# A minibinder against the PPIase domain of mouse FKBP8

The surface covered by this binder, on the FKBP-type domain of the mouse peptidyl-prolyl isomerase FKBP8, comprised an exposed strand edge, a neighbouring hydrophobic helical patch and several acidic side chains.

Target sequence: GQVVTVHLQMSLENGTRVQEEPELAFTLGDCDVIQALDLSVPLMDVGETAMVTADSKYCYGPQGRSPYIPPHAALCLEVTLKTAE

Starting binder, 93 residues: GAHYLTKAELRRRVRELEERAPLSEAERRAAVLELARGYNRRQAAIARERYGLEDYDADRAARRFAERLRERRGPNALEKFEEFIDIPIISLQ

Modelled complex:
């Protein structure tokens, strides 16, 4: 699979920032990241910034991710595709 | 309003198309584009209301989305469309 790097800002629907990754590298399709990223990033161009609002089943589902992402949380992702190799 | 499709309406259209078989490649491409138009009119409302993007071009976004989905999913673009109903993507570029 293709290796990409993104700048990721992750927020709850109410605007609360829960995670920032200035340079998150991952391989598309490896399931190393939340599914919302694996689905959206392949549709982006290098240099593009997109807002992705994802239902919880494409993020952390009914488990959430303690302590900052509650169960069933939809997330708002600001994603900038920095590189794609 | 009556000018955009709800998630339930988009899901219903996808299921109706999936149950209607066989479709030619041209029919499948037209269906994906039509679904993308409904999807991106909804995205335009979100873009205006949530992100203040008053000039979001829904038609251009729909054509781009449909093209990219076909490129990445090939013959499965129609079936895979449902995954995107719950993850609105709004380009800021």
């Amino acid at each position: 699979g293709q290796v990409v790097t993104v700048h990721l800002q992750m927020s709850l629907e109410n605007g609360t920032r829960v995670q920032e990754e200035p340079e998150l590298a991952f391989t598309l399709g490896d399931c190393d990241v939340i599914q919302a990223l694996d689905l959206s990033v392949p549709l982006m161009d290098v240099g593009e910034t997109a807002m992705v609002t994802a239902d919880s089943k494409y993020c952390y589902g009914p488990q959430g991710r303690s302590p900052y992402i509650p169960p069933h949380a939809a997330l708002c992702l600001e994603v900038t595709l920095k590189t794609a190799e | 309003g009556a000018h955009y499709l709800t998630k339930a309406e988009l899901r219903r259209r996808v299921r109706e198309l999936e149950e209607r078989a066989p479709l030619s490649e041209a029919e499948r491409r037209a269906a994906v584009l039509e679904l993308a138009r409904g999807y991106n009119r909804r995205q335009a409302a979100i873009a205006r209301e949530r992100y203040g993007l008053e000039d979001y071009d829904a038609d251009r976004a729909a054509r781009r989305f449909a093209e990219r989905l076909r490129e990445r999913r090939g013959p499965n673009a129609l079936e895979k469309f449902e995954e995107f109903i719950d993850i609105p993507i709004i380009s800021l570029q």

The binder's strand paired with target Met51 and Thr53, its third and fourth helices covered target Leu39 and Leu43, and its arginines met target Asp45 and Glu48. Below, target residues are labelled as such, and all others belong to the binder.

All structures and binding effects here were predicted by a model, not observed in experiments. Each variant was made from, and compared with, the incumbent, meaning the best design up to that point.

## The helical contacts and the strand edge

Applied together, Phe84Met, Asp86Leu, Ile89Met and Gln93Leu were predicted to be highly detrimental to binding. Phe84 had covered target Leu39 and Leu43, Asp86 had lain against target Asp55 and Tyr58, and Ile89 against target Ser40 and Val52. The variant could not be placed reliably on the target, so no single swap could be blamed.

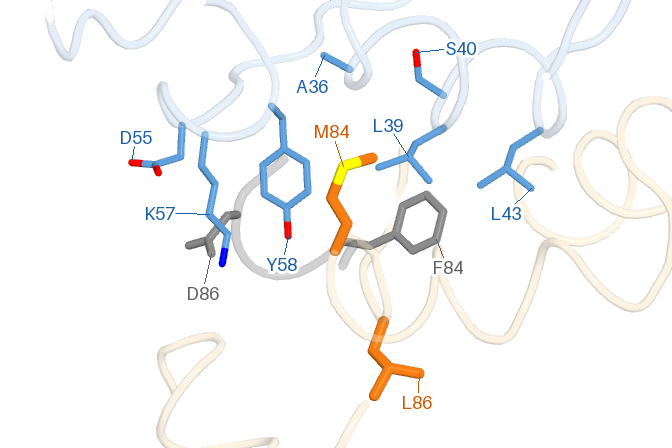
Phe84Met and Asp86Leu are overlaid on the earlier pose near target Leu39, Leu43 and Asp55, with old side chains gray, new ones orange and target residues blue. Only one of the repeated predictions is pictured each time, with dashes for its possible hydrogen bonds; the discussion ignores those that don't recur across predictions.

For Arg68Glu with Glu82Pro, predicted affinity was far lower than the incumbent's. Arg68 had formed a salt bridge with target Asp45, while Glu82 had only grazed target Tyr58. No dependable complex emerged. Charge repulsion was a plausible cause, as was proline disrupting the fourth helix.

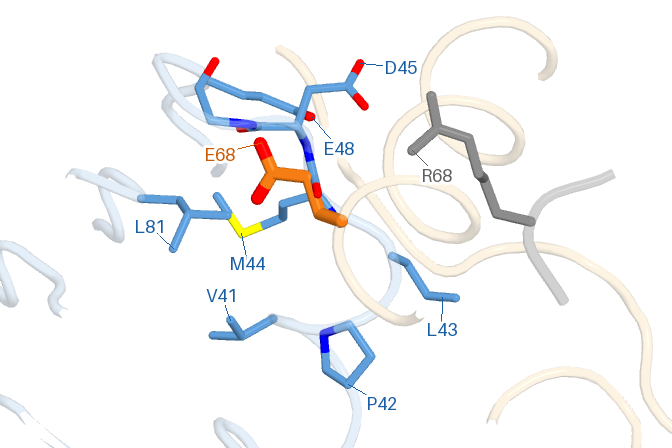
Arg68Glu is overlaid on the earlier pose near target Leu43 and Asp45.

With Arg50Asn and Phe65Val, the modelled binder appeared to bind far less tightly. Arg50 had hydrogen-bonded to the backbone of target Glu13, and Phe65 had rested on target Leu43. The shorter replacements may have lacked the reach, although the variant's position was too uncertain to tell.

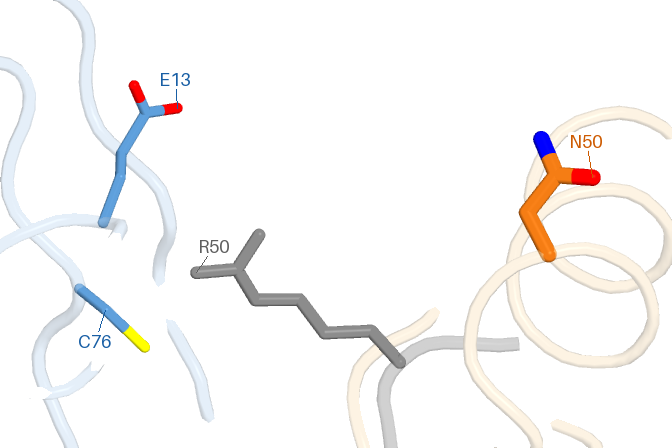
Arg50Asn is overlaid on the earlier pose near target Glu13 and Cys76.

For Glu83Gln with Pro88Ser, the computed verdict was beneficial, and this variant became the incumbent. Gln83 still touched target Leu39 and kept a backbone hydrogen bond to target Tyr58. Ser88 retained backbone pairing with target Thr53 but lost proline's packing there. Elsewhere, Arg72 gained a hydrogen bond to target Gln2, Arg50 lost its bond to target Glu13, and Asp86 no longer crowded the like-charged target Asp55. Reduced repulsion may have helped, but neither swap was tested alone.

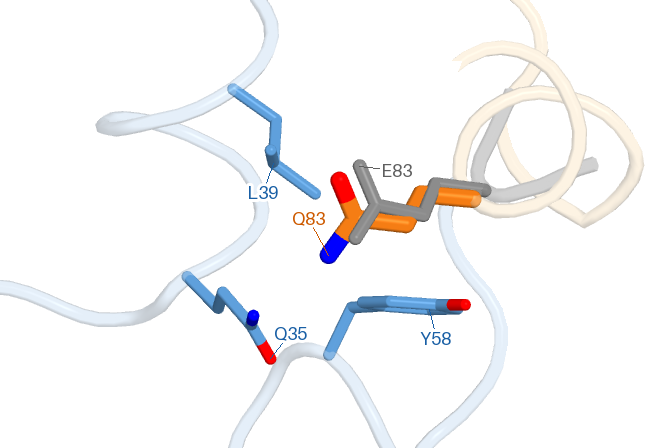
Glu83Gln is shown with target Gln35, Leu39 and Tyr58.

Applied to this new incumbent, Tyr51Asp and Ile90Val were predicted to harm binding severely. Binder Tyr51 had leaned on target Met51, and Ile90 had paired with that residue's backbone. No trustworthy arrangement was found. Since valine can make the same backbone bonds, suspicion fell more on placing a charge beside the nonpolar methionine.

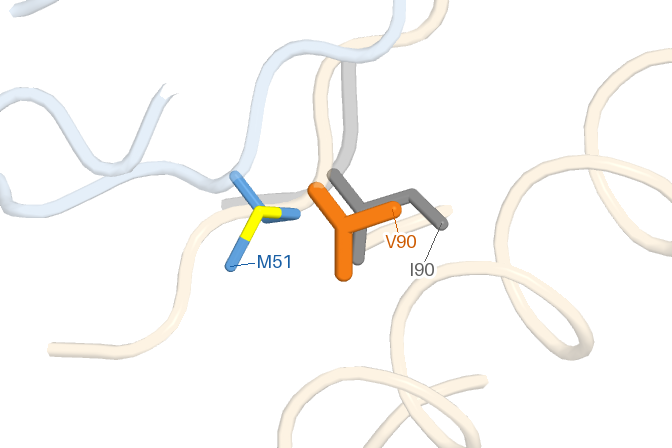
Ile90Val is shown with target Met51.

## Around the target's leucine patch

The Arg72Phe and Ile87Arg variant had far lower computed affinity than the incumbent. Arg72 had hydrogen-bonded to target Gln2 and the backbone of target Pro42, which a phenyl ring cannot do. Ile87 had sat against target Leu39 and Tyr58, probably a poor setting for a charge. The new contacts remained unresolved.

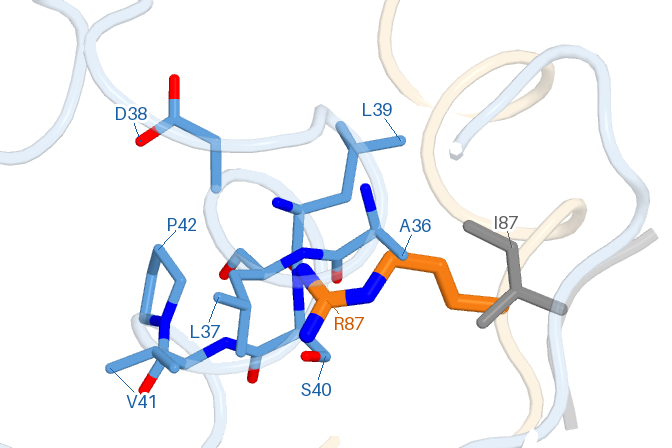
Ile87Arg is overlaid on the earlier pose near target Leu39 and Ser40.

With Arg68Met and Ser88Phe, the binder was expected to hold the target much less tightly. Methionine could not reproduce the salt bridge from Arg68 to target Asp45, and phenylalanine added bulk where Ser88 had paired with target Thr53. Either could have mattered, as no clear binding geometry emerged.

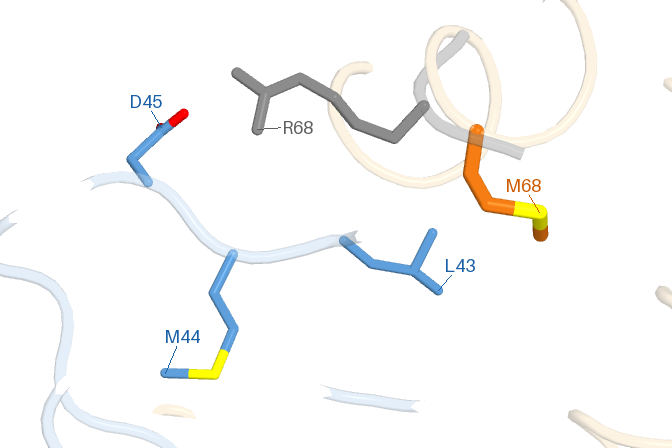
Arg68Met is overlaid on the earlier pose near target Leu43 and Asp45.

Thr6Ser, Arg72Ser, Phe84Leu and Ser88Asn drew a strongly detrimental prediction. Position 6 lay outside the interface, Leu84 still covered both target leucines, and Asn88 kept the backbone pairing. Ser72, however, lost the contacts with target Gln2 and Pro42, making it the likeliest cause. Target Tyr58 also traded its hydrogen bond with Gln83 for one with Asp86.

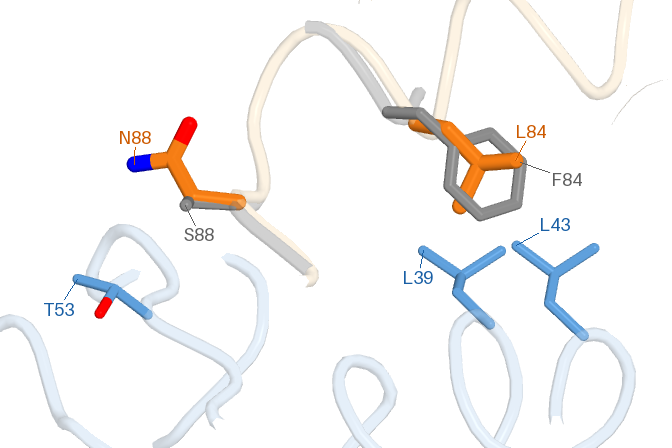
Phe84Leu and Ser88Asn are shown with target Leu39, Leu43 and Thr53.

In combination, Leu69Pro, Asp86Tyr, Ile89Leu and Ile90Val were predicted to be very damaging. Leu69 had only brushed target Leu43, but proline there may have distorted the third helix. The other swaps altered residues facing target Asp55, Tyr58, Val52 and Met51, and no reliable complex was available to show their effects.

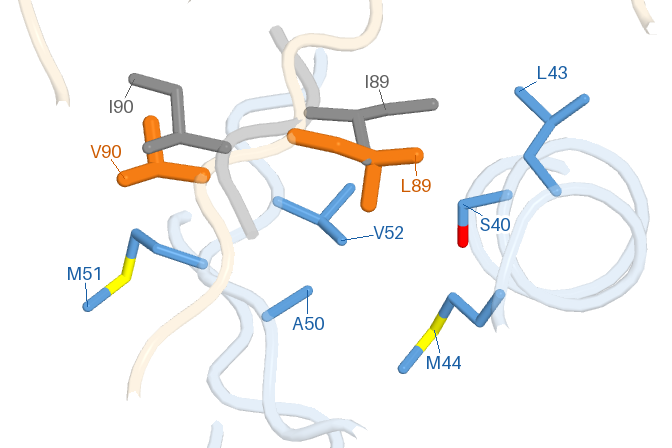
Ile89Leu and Ile90Val are shown with target Ser40, Met51 and Val52.

For Phe84Met, Asp86Leu, Ile87Asn and Leu92Met, modelled affinity fell far below the incumbent's. Phe84 and Ile87 had shared target Leu39, while Leu92 had covered target Thr49 and Met51. The variant's placement was uncertain, though a polar asparagine at 87 plausibly weakened the hydrophobic cluster.

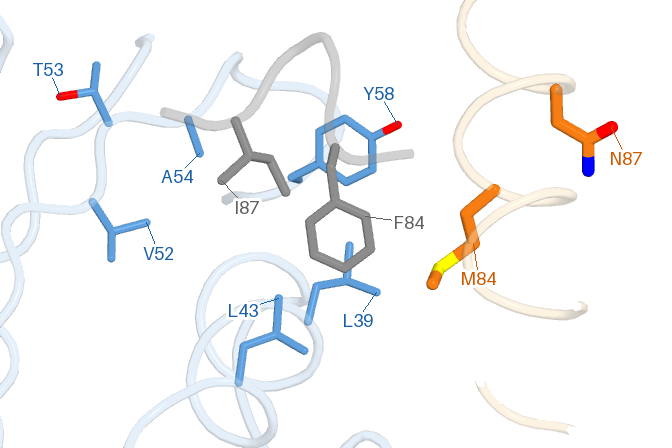
Phe84Met and Ile87Asn are overlaid on the earlier pose near target Leu39, Leu43 and Tyr58.

## The acidic patch and the binder's tail

With His3Pro, Arg68Lys, Arg70Leu and Gln93Asn, the binder was predicted to bind more tightly, and all four swaps passed into the incumbent. Lys68 preserved the contact with target Leu43 and the salt bridge to target Asp45. Where Gln93 had scarcely engaged, Asn93 hydrogen-bonded to the backbone of target Gly47 and Thr49 and lay against target Glu48. Gln83 also gained packing against target Tyr58, and Ile87 against target Ala54. Positions 3 and 70 made no lasting contact. A better fit of the shorter amide at 93 was a reasonable explanation, though that swap was never isolated.

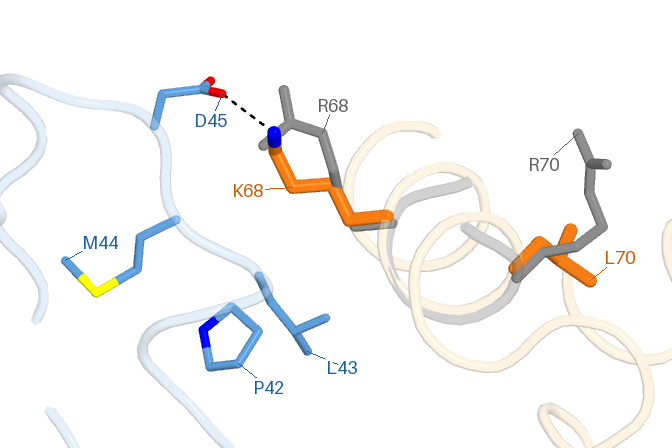
Arg68Lys and Arg70Leu are shown with target Leu43 and Asp45.

The computed verdict on Arg50Met, Arg64Pro, Arg72Met and Leu92Tyr was strongly detrimental. Pro64 gave up the salt bridges to target Asp45 and Glu48, Met72 lost hold of target Gln2 and Pro42, and Met50 lost a marginal contact. Tyr92 kept leucine's contacts and added a hydrogen bond to target Glu78, apparently too little to offset the losses along the third helix.

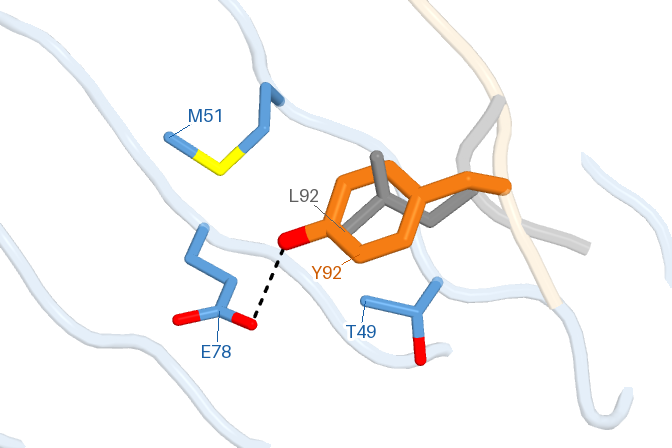
Leu92Tyr is shown with target Thr49, Met51 and Glu78.

Applied as a pair, Arg64Ser and Ile87Glu were predicted to weaken binding greatly. One removed the positive partner of target Asp45 and Glu48, and the other put an acid where isoleucine had met target Leu39, Ala54 and Tyr58. No convincing complex formed in the model, and both swaps may have contributed.

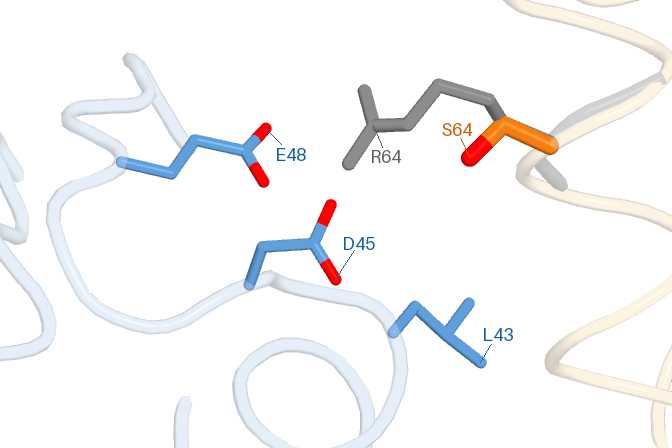
Arg64Ser is overlaid on the earlier pose near target Asp45 and Glu48.

The Arg72Lys and Ile89Arg variant had lower predicted affinity than the incumbent. Lys72 kept the charge but lost arginine's hydrogen bonds, suggesting that reach and the guanidinium group mattered there. Arg89 left target Ser40 and Val52 for a bond to the backbone of target Leu43 and a salt bridge with target Glu48. Arg64 lost its own bridge to that glutamate, so the new one merely replaced it.

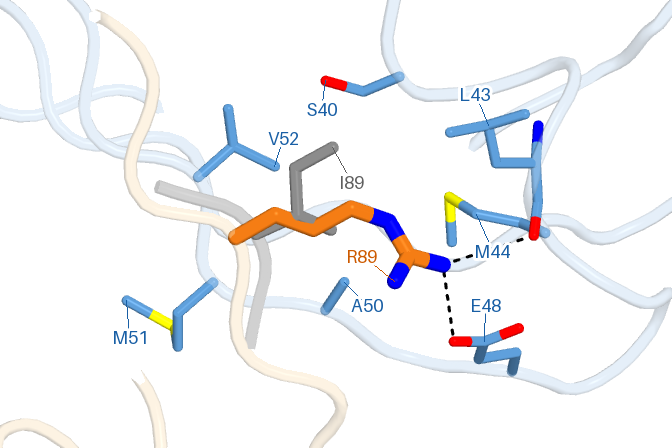
Ile89Arg is shown with target Ser40, Leu43, Glu48 and Val52.

With Lys68Arg, Arg72Ser, Gln83Leu and Leu92Pro, binding appeared less tight in the model. Arg68 matched lysine's contacts, but Ser72 only skimmed the surface and Leu83 stopped packing against target Tyr58. Pro92, which has no amide hydrogen, lost the backbone pairing with target Thr49. Asn93 lost its contacts too, suggesting a loosened tail despite a new bond from Ser91 to target Thr49.

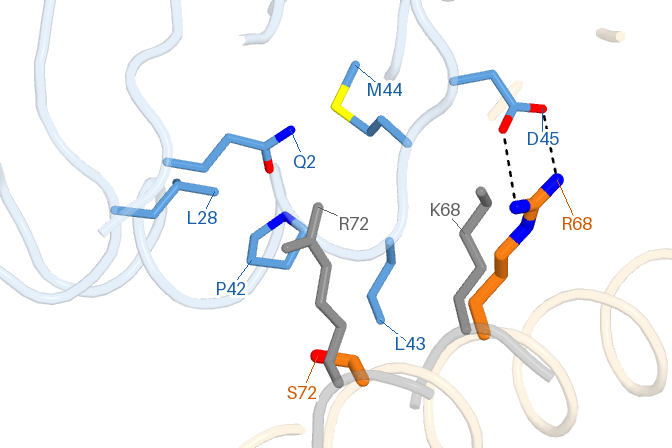
Lys68Arg and Arg72Ser are shown with target Gln2, Pro42, Leu43 and Asp45.

## The hydrophobic centre and its rim

For Arg72Ile, Gln83Phe, Phe84Asn and Ile87Gln, the predicted verdict was a large loss. Isoleucine could not supply the side-chain hydrogen bonds of Arg72, and polar amides replaced two hydrophobic partners of target Leu39. A ring at 83 apparently did not compensate, although the new contacts could not be established.

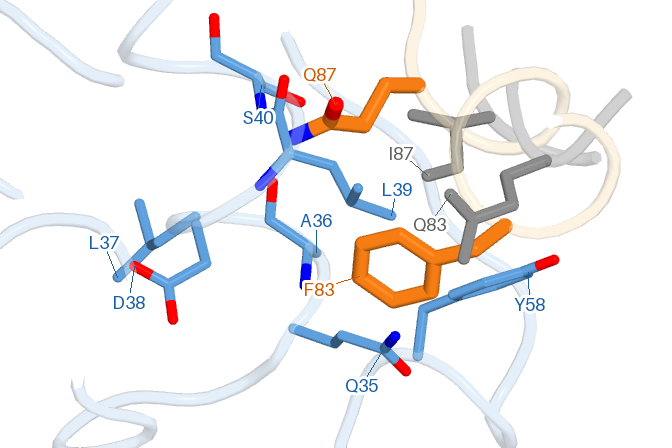
Ile87Gln and Gln83Phe are overlaid on the earlier pose near target Leu39 and Tyr58.

Applied to the incumbent, Arg64Ile, Phe65Gln, Arg73Gln and Asp86Asn were predicted to be detrimental. Ile64 lost the salt bridges, Gln65 hardly reached target Leu43, and both Gln73 and Phe84 were out of touch with target Leu39. Asp86 had by then acquired a salt bridge to target Lys57, which Asn86 exchanged for a hydrogen bond to target Tyr58. Lost charge pairing and thinner packing probably both counted.

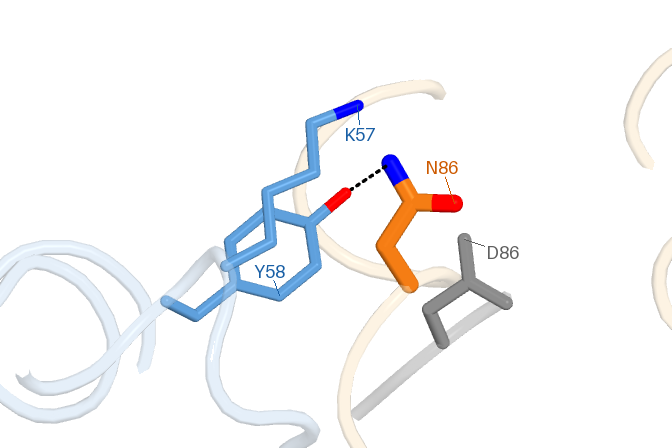
Asp86Asn is shown with target Lys57 and Tyr58.

For Lys68Tyr with Leu92Asp, expected affinity was far lower than the incumbent's. Tyr68 lay on target Pro42 and Leu43 without bridging to target Asp45, and Arg72 lost its contacts, perhaps displaced by the ring. Asp92 kept the backbone pairing but left target Met51 and brought a like charge near target Glu48.

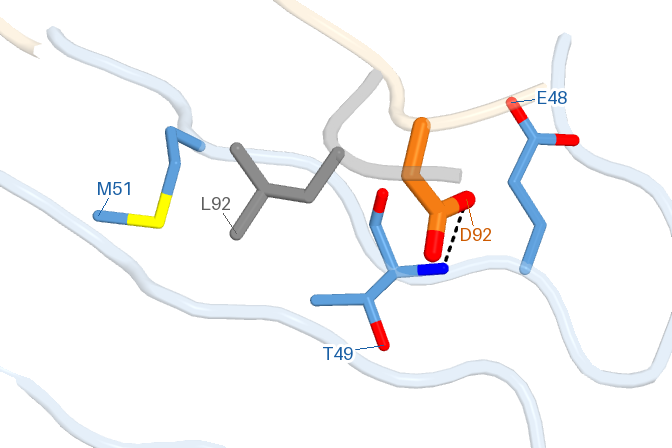
Leu92Asp is shown with target Glu48, Thr49 and Met51.

With Tyr51Met and Phe84Ile, the binder was predicted to bind about as tightly, and the incumbent stayed. Binder Met51 still touched target Met51, and Ile84 still covered target Leu39 and Leu43, amid scattered gains and losses elsewhere. Neither aromatic ring seemed essential, at least in this pairing.

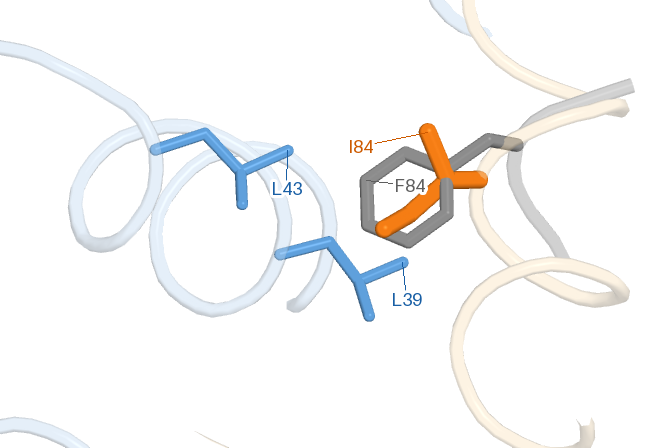
Phe84Ile is shown with target Leu39 and Leu43.

## The interface as a whole

The best design carried His3Pro, Arg68Lys, Arg70Leu, Glu83Gln, Pro88Ser and Gln93Asn. It was predicted to bind far better than the starting binder, with a confidently modelled interface.

Final binder: GAPYLTKAELRRRVRELEERAPLSEAERRAAVLELARGYNRRQAAIARERYGLEDYDADRAARRFAEKLLERRGPNALEKFEQFIDISIISLN

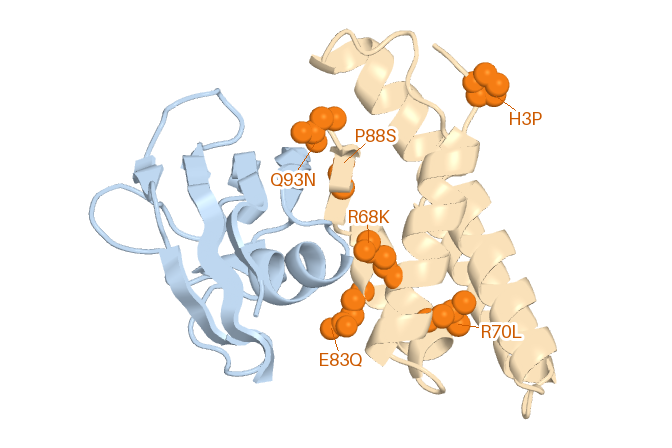
The final complex is shown with the target pale blue, the binder pale orange and side chains that differ from the start as orange spheres.

The predictions favored a binder whose backbone at 88, 90 and 92 paired with target Thr53, Met51 and Thr49, followed by a short amide at 93 that bonded to the target backbone. They favored hydrophobic side chains at 65, 84, 87 and 89 over target Leu39, Leu43, Val52 and Tyr58, and at 51 and 92 against target Met51. Around these, they favored arginine at 64 and lysine or arginine at 68 facing the target's acidic patch, arginine at 72 reaching target Gln2 and Pro42, and glutamine at 83 and aspartate at 86 beside target Tyr58.

Because every variant combined swaps, these preferences remained inferences. On that footing, the predictions argued against polar or charged residues at 87, acids facing target Asp45 or Glu48, any replacement of Arg72 that was tried, and proline within the contacting helices or at 92.